The target was shikimate dehydrogenase from Sulfurisphaera tokodaii: MLEINYDTKLLGVVGENISYTLSPAIHNYSFQELGINAVYLAFDIKSDEFKEIFPGLVKIAYGLNITIPYKEIAIKYVEAQSEAKRIGAINTIFNGKGYNTDYIAIKSLVQERIDKFETCTIFGAGGAARAAIFALHDLDCSINVINRSKEKAEKLIEEMRNKNIEIKITYNCKSDIIVNSTPNPDFVPDECVNGKLVIDFVYKPVITSLIKRAQNKNIKTINGIEILVRQAMEAEKIWFGKSLEDEEVVNYLYARKLIW

The starting binder was a nanobody of 123 residues: EVQLLESGGGEVQPGGSLRLSCAASGFTFRMAVMSWYRQAPGKQREWVSTISALNDTEYAESVKGRFTISRDNAKNTLYLQMSSLRAEDTAVYYCAKDGFKSTDQGLGLIIYWGQGTLVTVKP

This is the structural model for those sequences.
Amino acid sequence: MLEINYDTKLLGVVGENISYTLSPAIHNYSFQELGINAVYLAFDIKSDEFKEIFPGLVKIAYGLNITIPYKEIAIKYVEAQSEAKRIGAINTIFNGKGYNTDYIAIKSLVQERIDKFETCTIFGAGGAARAAIFALHDLDCSINVINRSKEKAEKLIEEMRNKNIEIKITYNCKSDIIVNSTPNPDFVPDECVNGKLVIDFVYKPVITSLIKRAQNKNIKTINGIEILVRQAMEAEKIWFGKSLEDEEVVNYLYARKLIW
Amino acid sequence: EVQLLESGGGEVQPGGSLRLSCAASGFTFRMAVMSWYRQAPGKQREWVSTISALNDTEYAESVKGRFTISRDNAKNTLYLQMSSLRAEDTAVYYCAKDGFKSTDQGLGLIIYWGQGTLVTVKP
Repeated sequence: MLEINYDTKLLGVVGENISYTLSPAIHNYSFQELGINAVYLAFDIKSDEFKEIFPGLVKIAYGLNITIPYKEIAIKYVEAQSEAKRIGAINTIFNGKGYNTDYIAIKSLVQERIDKFETCTIFGAGGAARAAIFALHDLDCSINVINRSKEKAEKLIEEMRNKNIEIKITYNCKSDIIVNSTPNPDFVPDECVNGKLVIDFVYKPVITSLIKRAQNKNIKTINGIEILVRQAMEAEKIWFGKSLEDEEVVNYLYARKLIW
Repeated sequence: EVQLLESGGGEVQPGGSLRLSCAASGFTFRMAVMSWYRQAPGKQREWVSTISALNDTEYAESVKGRFTISRDNAKNTLYLQMSSLRAEDTAVYYCAKDGFKSTDQGLGLIIYWGQGTLVTVKP
């Protein structure tokens, strides 16, 4: 049972329209199991109020997570560290410093799951695609993008080129790593489920149609819930120097019926 | 090592009652989703009931109102209280624990089974 007192540390996630985020469930469970006297809340802030409210939150909170749409603008309020500075986006704040644990999560999970790869194809051109591009580029993967909107894909190419990352628009999806960053796992055709690793950012259900297709072909997988939980546990390592095991957190969420 | 040991099966007359128990070890019981399944002779194993870590319960339509699943987290024990038993309830009953397991292939759903306990409802 969480004991709230004047020594209780305040943490939370800052975003817009985030009332269904899993982050409070993840972190409050972890704090309880680790004996950390802290509480984690969702700070749902409108865009036109962000500049007024956010500096105050940075001063009073022990630590913060940042989500859509504030990951880029939040960097202006802290000293970005390591790859977060190059990426130009943060999701984690501690002691006036900004970090990107989304990048860390994707990179570390790929490194744990496979050791030899050269080519990557990413379906989608949004924020999840961008995170995957930075992580996979830094693992020396040649990156292709497939997206329904050519305009969005071209904008993504130009943004990445300005950061010295070359990506290509393609219709050929034969790659070592296949990534779905769209909301629909069925967007990835069966002929594209043919590499060494399949990554799906969708986590409801945990075993999506794409993940199931990869498993049936004995292709290694990374689920969206693995990415979500890993980034949260890496944030806890920044805030407190310790975390739970990812598997324990996944099973907690499953036991609570927050994932299925 | 996950271990599930069922007990409490036996013979009973139609309309009778039995209480099944499942002693669990090798995992954090209070945080587990626990289930009962059954397998009648010559048939496929079928789901009977599930209890979440929050004590939310679900039942197969064939047993609603007659069976009650419960858990005792202090004793690491799962229960199935069966009443108004019918001939079609005759089966081997299995305690089950399911959850996600990380492997070198990825994250998958795994079900761990007990050895089962036989319930026979006389004709």

The site was largely helical and lay toward the target's C-terminus. It combined nonpolar and aromatic residues (Val206, Ile207, Val250, Tyr254, Ala255) with polar and charged ones (Asn223, Glu226, Glu247, Asn251, Lys257). Numbering is sequential along each chain and follows no antibody scheme. Every complex described here was modeled, and every binding outcome was predicted from those models rather than measured.

The first variant had threonine in place of Ser52, a CDR2 residue that only grazed target Ala255 and Lys257. Set against the starting design, its predicted binding was indistinguishable. Threonine rested against Lys257, but one added methyl group apparently counted for little, and the starting design remained the current lead.

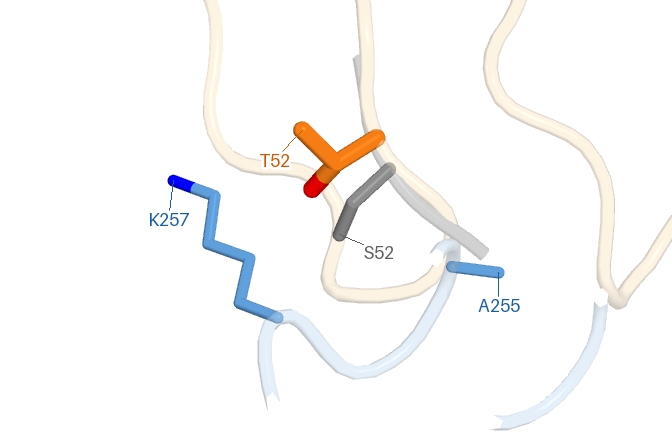
Threonine (orange) in place of binder Ser52 (gray), with target Ala255 and Lys257 (blue). Here and below, any dashes link polar atoms that lie close in one sampled model; a bond that most other predictions lack is treated as absent in the text.

In CDR3, tyrosine in place of Thr103 was paired with glutamine in place of Asp104. Both original residues brushed target Arg113, and Asp104 also brushed Lys220. The prediction was that this variant might well bind far less tightly than the current lead. It could not be placed reliably on the target, so neither a particular contact nor a single replacement could be blamed.

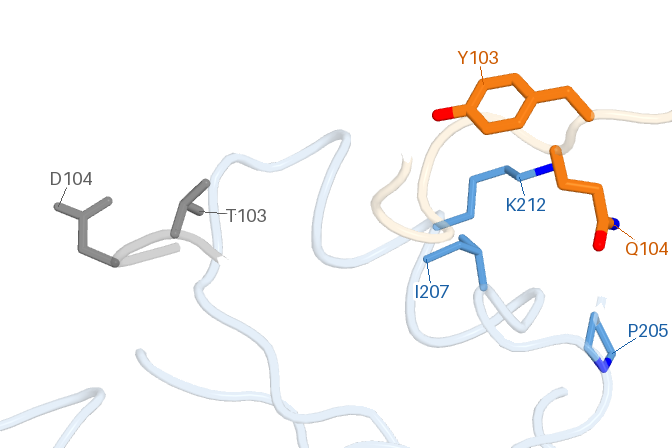
Tyrosine and glutamine in place of Thr103 and Asp104, overlaid on the earlier pose, with target Pro205, Ile207 and Lys212.

Glutamine in place of Glu58 altered a CDR2 residue that formed a salt bridge with target Lys257. With this replacement, the binder's hold was expected to stay about the same. Glutamine scarcely reached the lysine, which suggested that the bridge added little, as is common for ion pairs exposed to water.

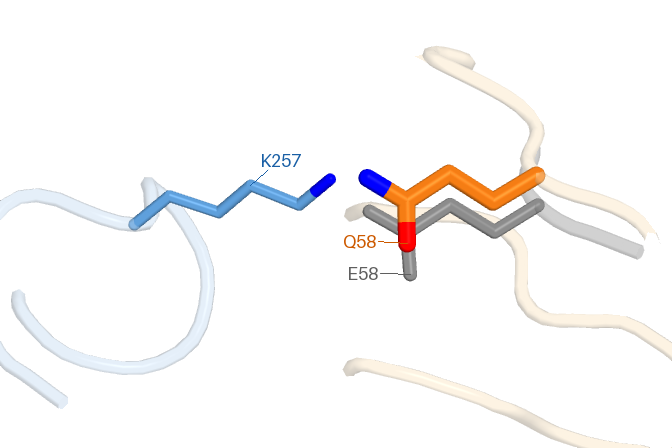
Glutamine in place of Glu58, with target Lys257.

Leucine in place of Gly106 added a side chain where CDR3 lightly touched target Arg113 and Thr221. Compared with the current lead, its computed binding was far inferior. No dependable bound arrangement emerged. The loop may have needed glycine's small size or backbone freedom.

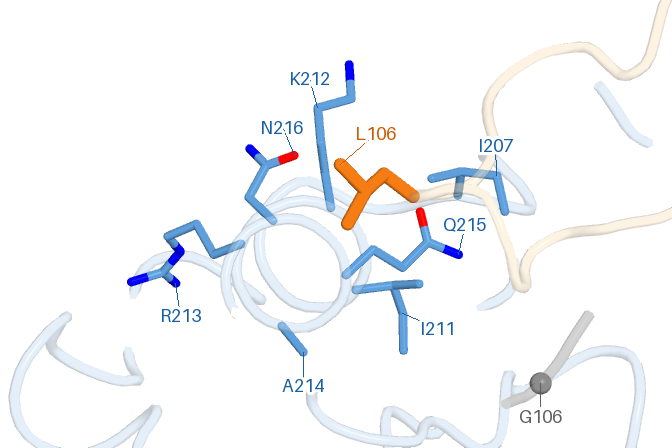
Leucine in place of Gly106, overlaid on the earlier pose, with target Ile207 and Ile211 through Asn216.

Tyrosine in place of Arg30 changed the CDR1 partner in a salt bridge with target Glu33. Taken alone, this variant was predicted to bind about as tightly as the current lead. Tyrosine found no lasting contact, so this ion pair also seemed dispensable.

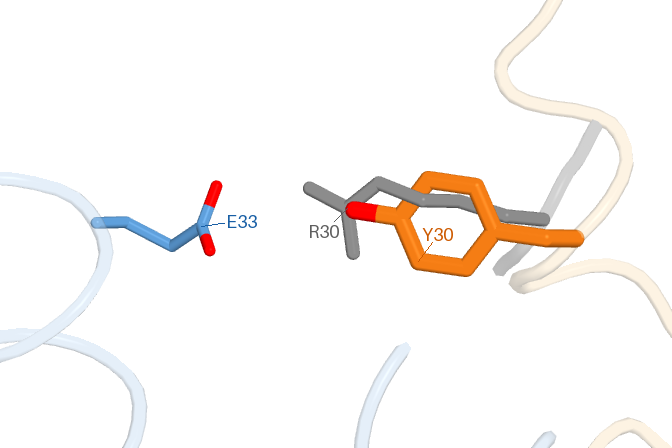
Tyrosine in place of Arg30, with target Glu33.

Threonine in place of Asp98 removed a charge from CDR3, where aspartate had hydrogen-bonded to target Tyr254. Provided threonine was present, the modeled hold tightened, and this variant became the current lead. Thr98 lay against Tyr254, while binder Leu109 lost its contact with that residue. A neutral, partly nonpolar side chain was probably easier to bury beside the ring than a carboxylate, which is costly to strip of water.

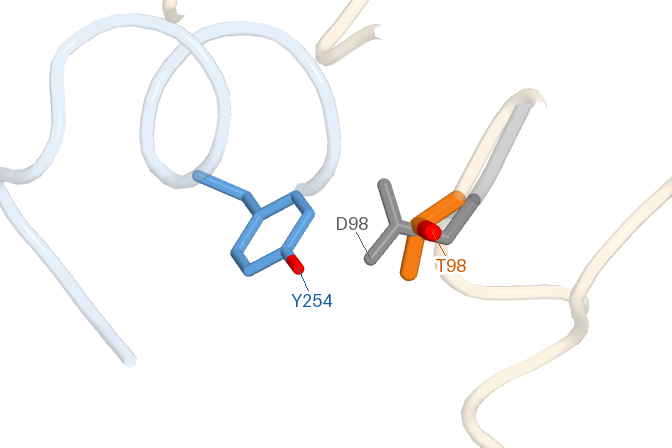
Threonine in place of Asp98, with target Tyr254.

The next variant carried histidine in place of Leu107, a CDR3 residue nestled against target Asn223 and Glu226. Set against the current lead, its predicted binding was far inferior. Histidine met Glu226 and Val250, and binder Leu109 returned to Tyr254, but binder Phe100 lost target Ile207. The rigid, polar ring may have fitted poorly and disturbed the neighboring packing.

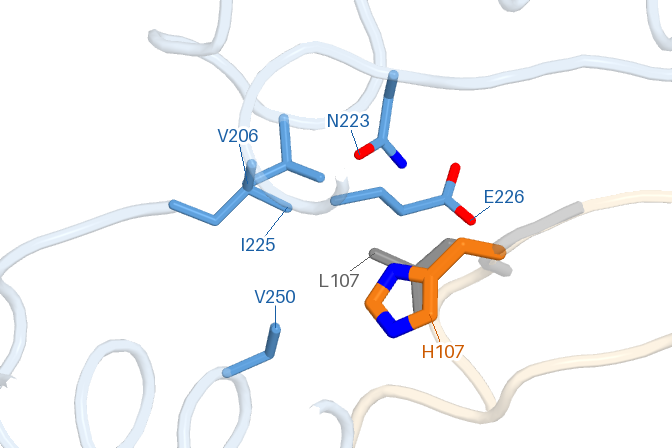
Histidine in place of Leu107, with target Val206, Asn223, Ile225, Glu226 and Val250.

Glutamine in place of the same Leu107 was combined with isoleucine in place of Val33, a CDR1 residue lying on target Tyr254 and Ala255. The models suggested that this variant might well bind less tightly than the current lead. Ile33 kept valine's partners, and binder Leu109 regained Tyr254. Gln107 lay against Glu226 and hydrogen-bonded to Asn223, with a backbone hydrogen bond to target Gln215. These bonds perhaps failed to repay the loss of leucine's nonpolar surface, although the larger Ile33 could also have been responsible.

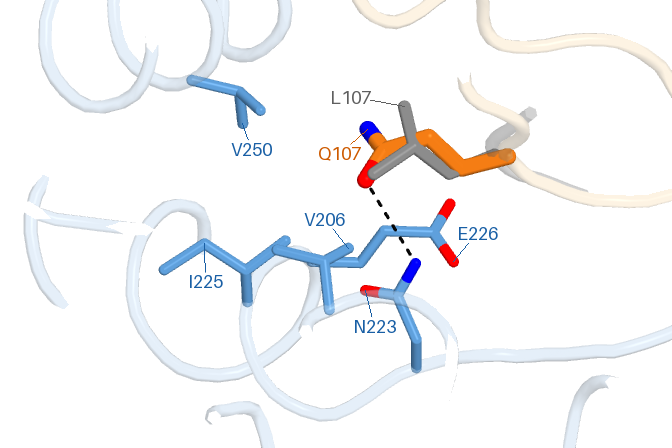
Glutamine in place of Leu107, with target Val206, Asn223, Ile225, Glu226 and Val250.

Glutamine in place of Phe100 altered a CDR3 residue that covered target Val206, Ile207, Val250 and Tyr254 and made a backbone hydrogen bond to Asn251. With glutamine present, the hold was expected to loosen greatly. The binder settled into no reliable position. A polar amide was presumably a poor cover for so hydrophobic a patch.

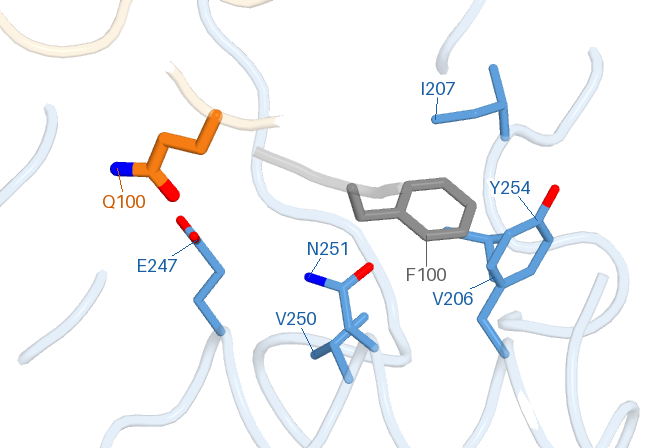
Glutamine in place of Phe100, overlaid on the earlier pose, with target Val206, Ile207, Val250 and Tyr254.

Alanine in place of Ser102 removed a hydroxyl from a CDR3 residue joined to target Glu247 by a backbone hydrogen bond. In computed binding, the variant could not be told from the current lead. The bond persisted, evidently needing no help from the hydroxyl.

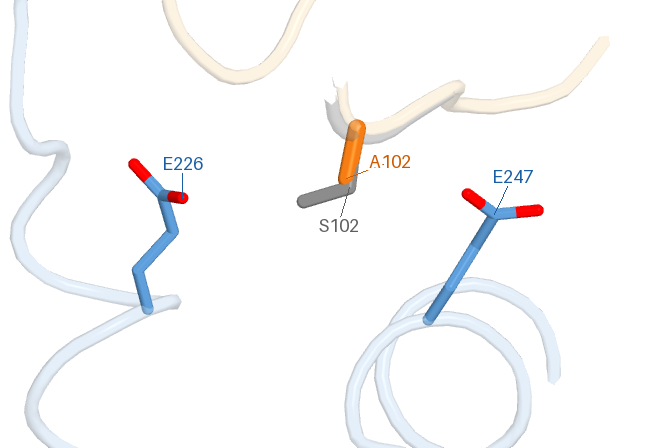
Alanine in place of Ser102, with target Glu226 and Glu247.

Proline in place of Phe100 exchanged the aromatic ring on the hydrophobic patch for a small aliphatic one. Taken alone, this variant was predicted to bind less tightly than the current lead. Proline kept target Val250 and Tyr254 but lost Val206, Ile207 and the bond to Asn251, consistent with its short reach and lack of a backbone NH. Binder Leu109 gained Ile207 and Tyr254, and binder Leu107 a backbone hydrogen bond to Asn223, apparently without making up the difference.

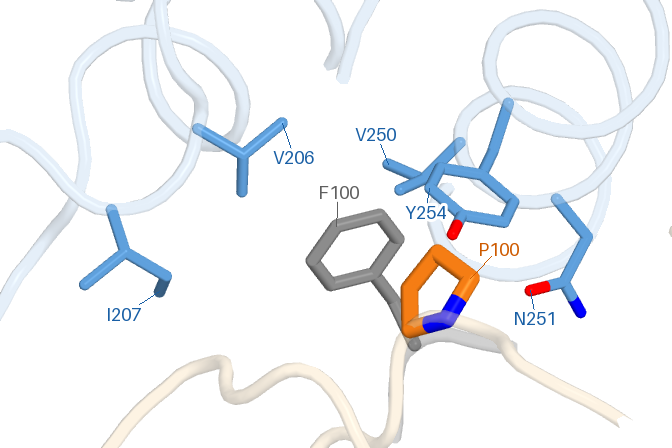
Proline in place of Phe100, with target Val206, Ile207, Val250, Asn251 and Tyr254.

Isoleucine in place of Thr98 came together with threonine in place of Gly99. Thr98 had rested on target Tyr254, while Gly99 only skimmed Asn251 and Tyr254. With both replacements present, the modeled hold tightened, and the pair was carried forward. Ile98 stayed on Tyr254, and Thr99 hydrogen-bonded to Asn251. The gain could have come from the added nonpolar surface, the new bond or both.

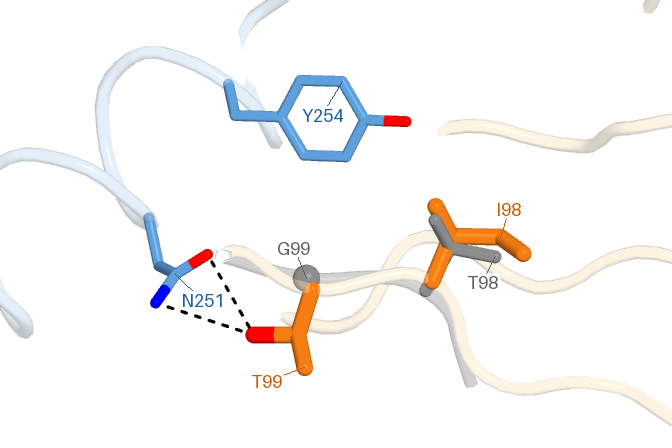
Isoleucine and threonine in place of Thr98 and Gly99, with target Asn251 and Tyr254.

Another variant had tyrosine in place of Ser52, which by then leaned on target Lys257. Set against the current lead, its predicted binding was superior, and it took over as lead. Tyrosine contacted both Ala255 and Lys257. Its broad ring probably spanned the alanine's methyl group and the lysine's hydrocarbon stem, whereas threonine, in an earlier background, had engaged only the lysine.

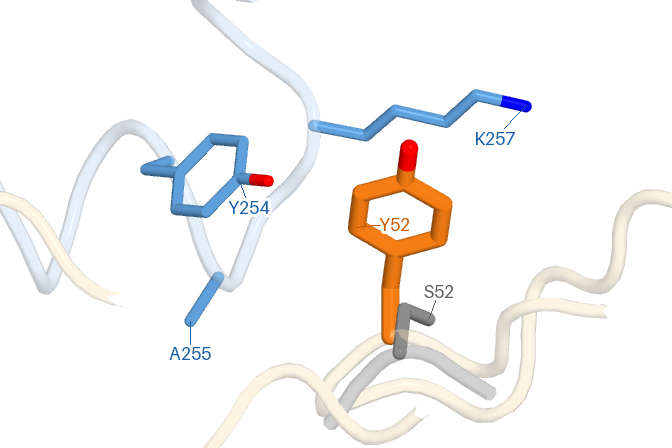
Tyrosine in place of Ser52, with target Tyr254, Ala255 and Lys257.

Valine in place of Asp56 changed another CDR2 residue lying against target Lys257. By prediction, this variant might well bind as tightly as the current lead. Valine made only glancing contact with the lysine, suggesting that little depended on this position, and aspartate was retained.

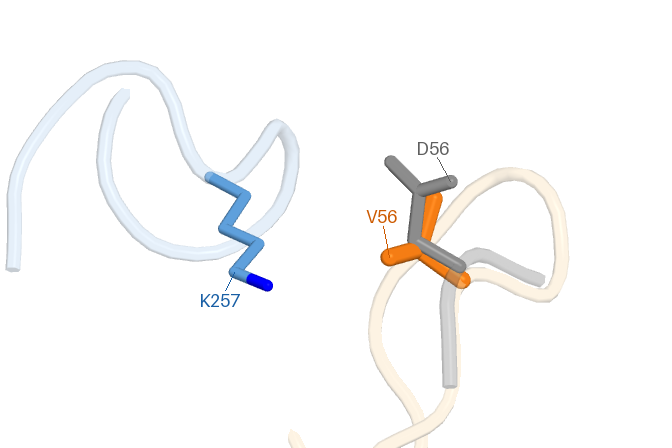
Valine in place of Asp56, with target Lys257.

Tyrosine in place of Ser102 added bulk at the backbone hydrogen bond to target Glu247. With tyrosine present, the hold was expected to remain much as it was. The bond survived and the ring lay against target Glu226, Asp246 and Glu247, but covering well-hydrated acidic residues may have cost as much as it returned. Serine was kept.

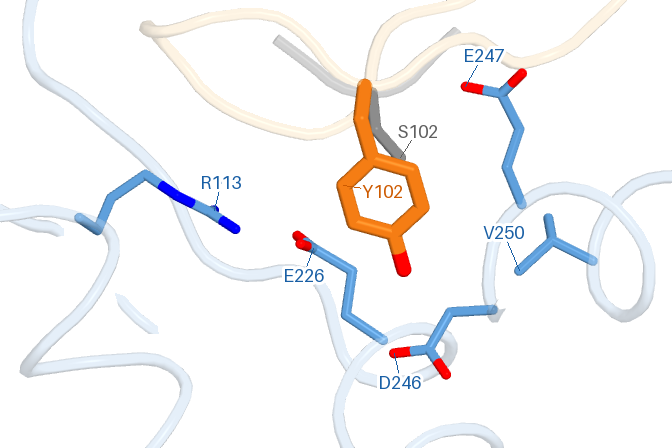
Tyrosine in place of Ser102, with target Arg113, Glu226, Asp246, Glu247 and Val250.

Tryptophan in place of Phe100 enlarged the ring over target Val206, Ile207, Val250 and Tyr254. Compared with the current lead, its computed binding was indistinguishable. Tryptophan touched the same residues and preserved the backbone bond to Asn251. Phenylalanine, which was retained, apparently covered the patch well enough.

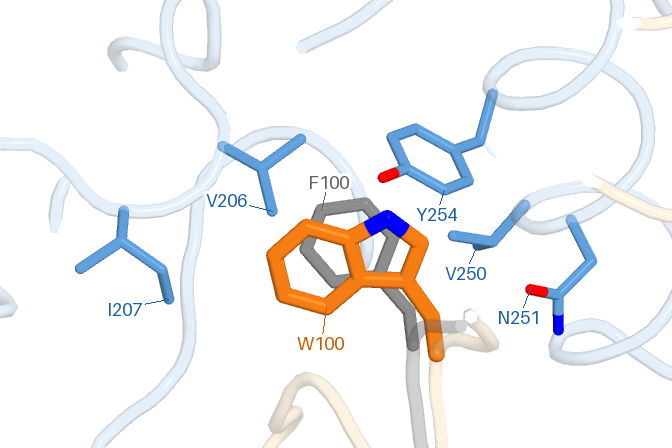
Tryptophan in place of Phe100, with target Val206, Ile207, Val250, Asn251 and Tyr254.

The best design of the series carried Tyr52, Ile98 and Thr99, and was predicted to bind far better than the start, with a confidently modeled interface: EVQLLESGGGEVQPGGSLRLSCAASGFTFRMAVMSWYRQAPGKQREWVSTIYALNDTEYAESVKGRFTISRDNAKNTLYLQMSSLRAEDTAVYYCAKITFKSTDQGLGLIIYWGQGTLVTVKP

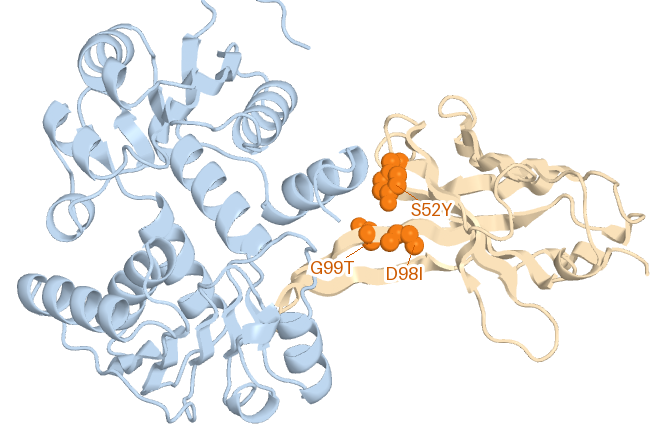
The final complex, with the target pale blue, the binder pale orange and the side chains that differ from the start as orange spheres.

Overall, the predictions favored a binder that laid nonpolar surface on and around target Tyr254. In CDR3 this meant an aromatic residue at position 100, either phenylalanine or tryptophan, and an uncharged, beta-branched residue at 98, best as isoleucine paired with Thr99 and its hydrogen bond to target Asn251. They also favored glycine at 106, leucine at 107 and, in CDR2, tyrosine at 52 across target Ala255 and Lys257.

Binder positions 30, 56 and 58 each tolerated the loss of a charge, and position 102 accepted a small or a large side chain while keeping its backbone bond. The predictions weighed against glutamine or proline at 100, leucine at 106 and histidine at 107, and against the paired replacements at 103 and 104 and at 33 and 107. Added contacts alone were a poor guide to predicted binding, which seemed to depend more on whether each side chain suited the surface it covered.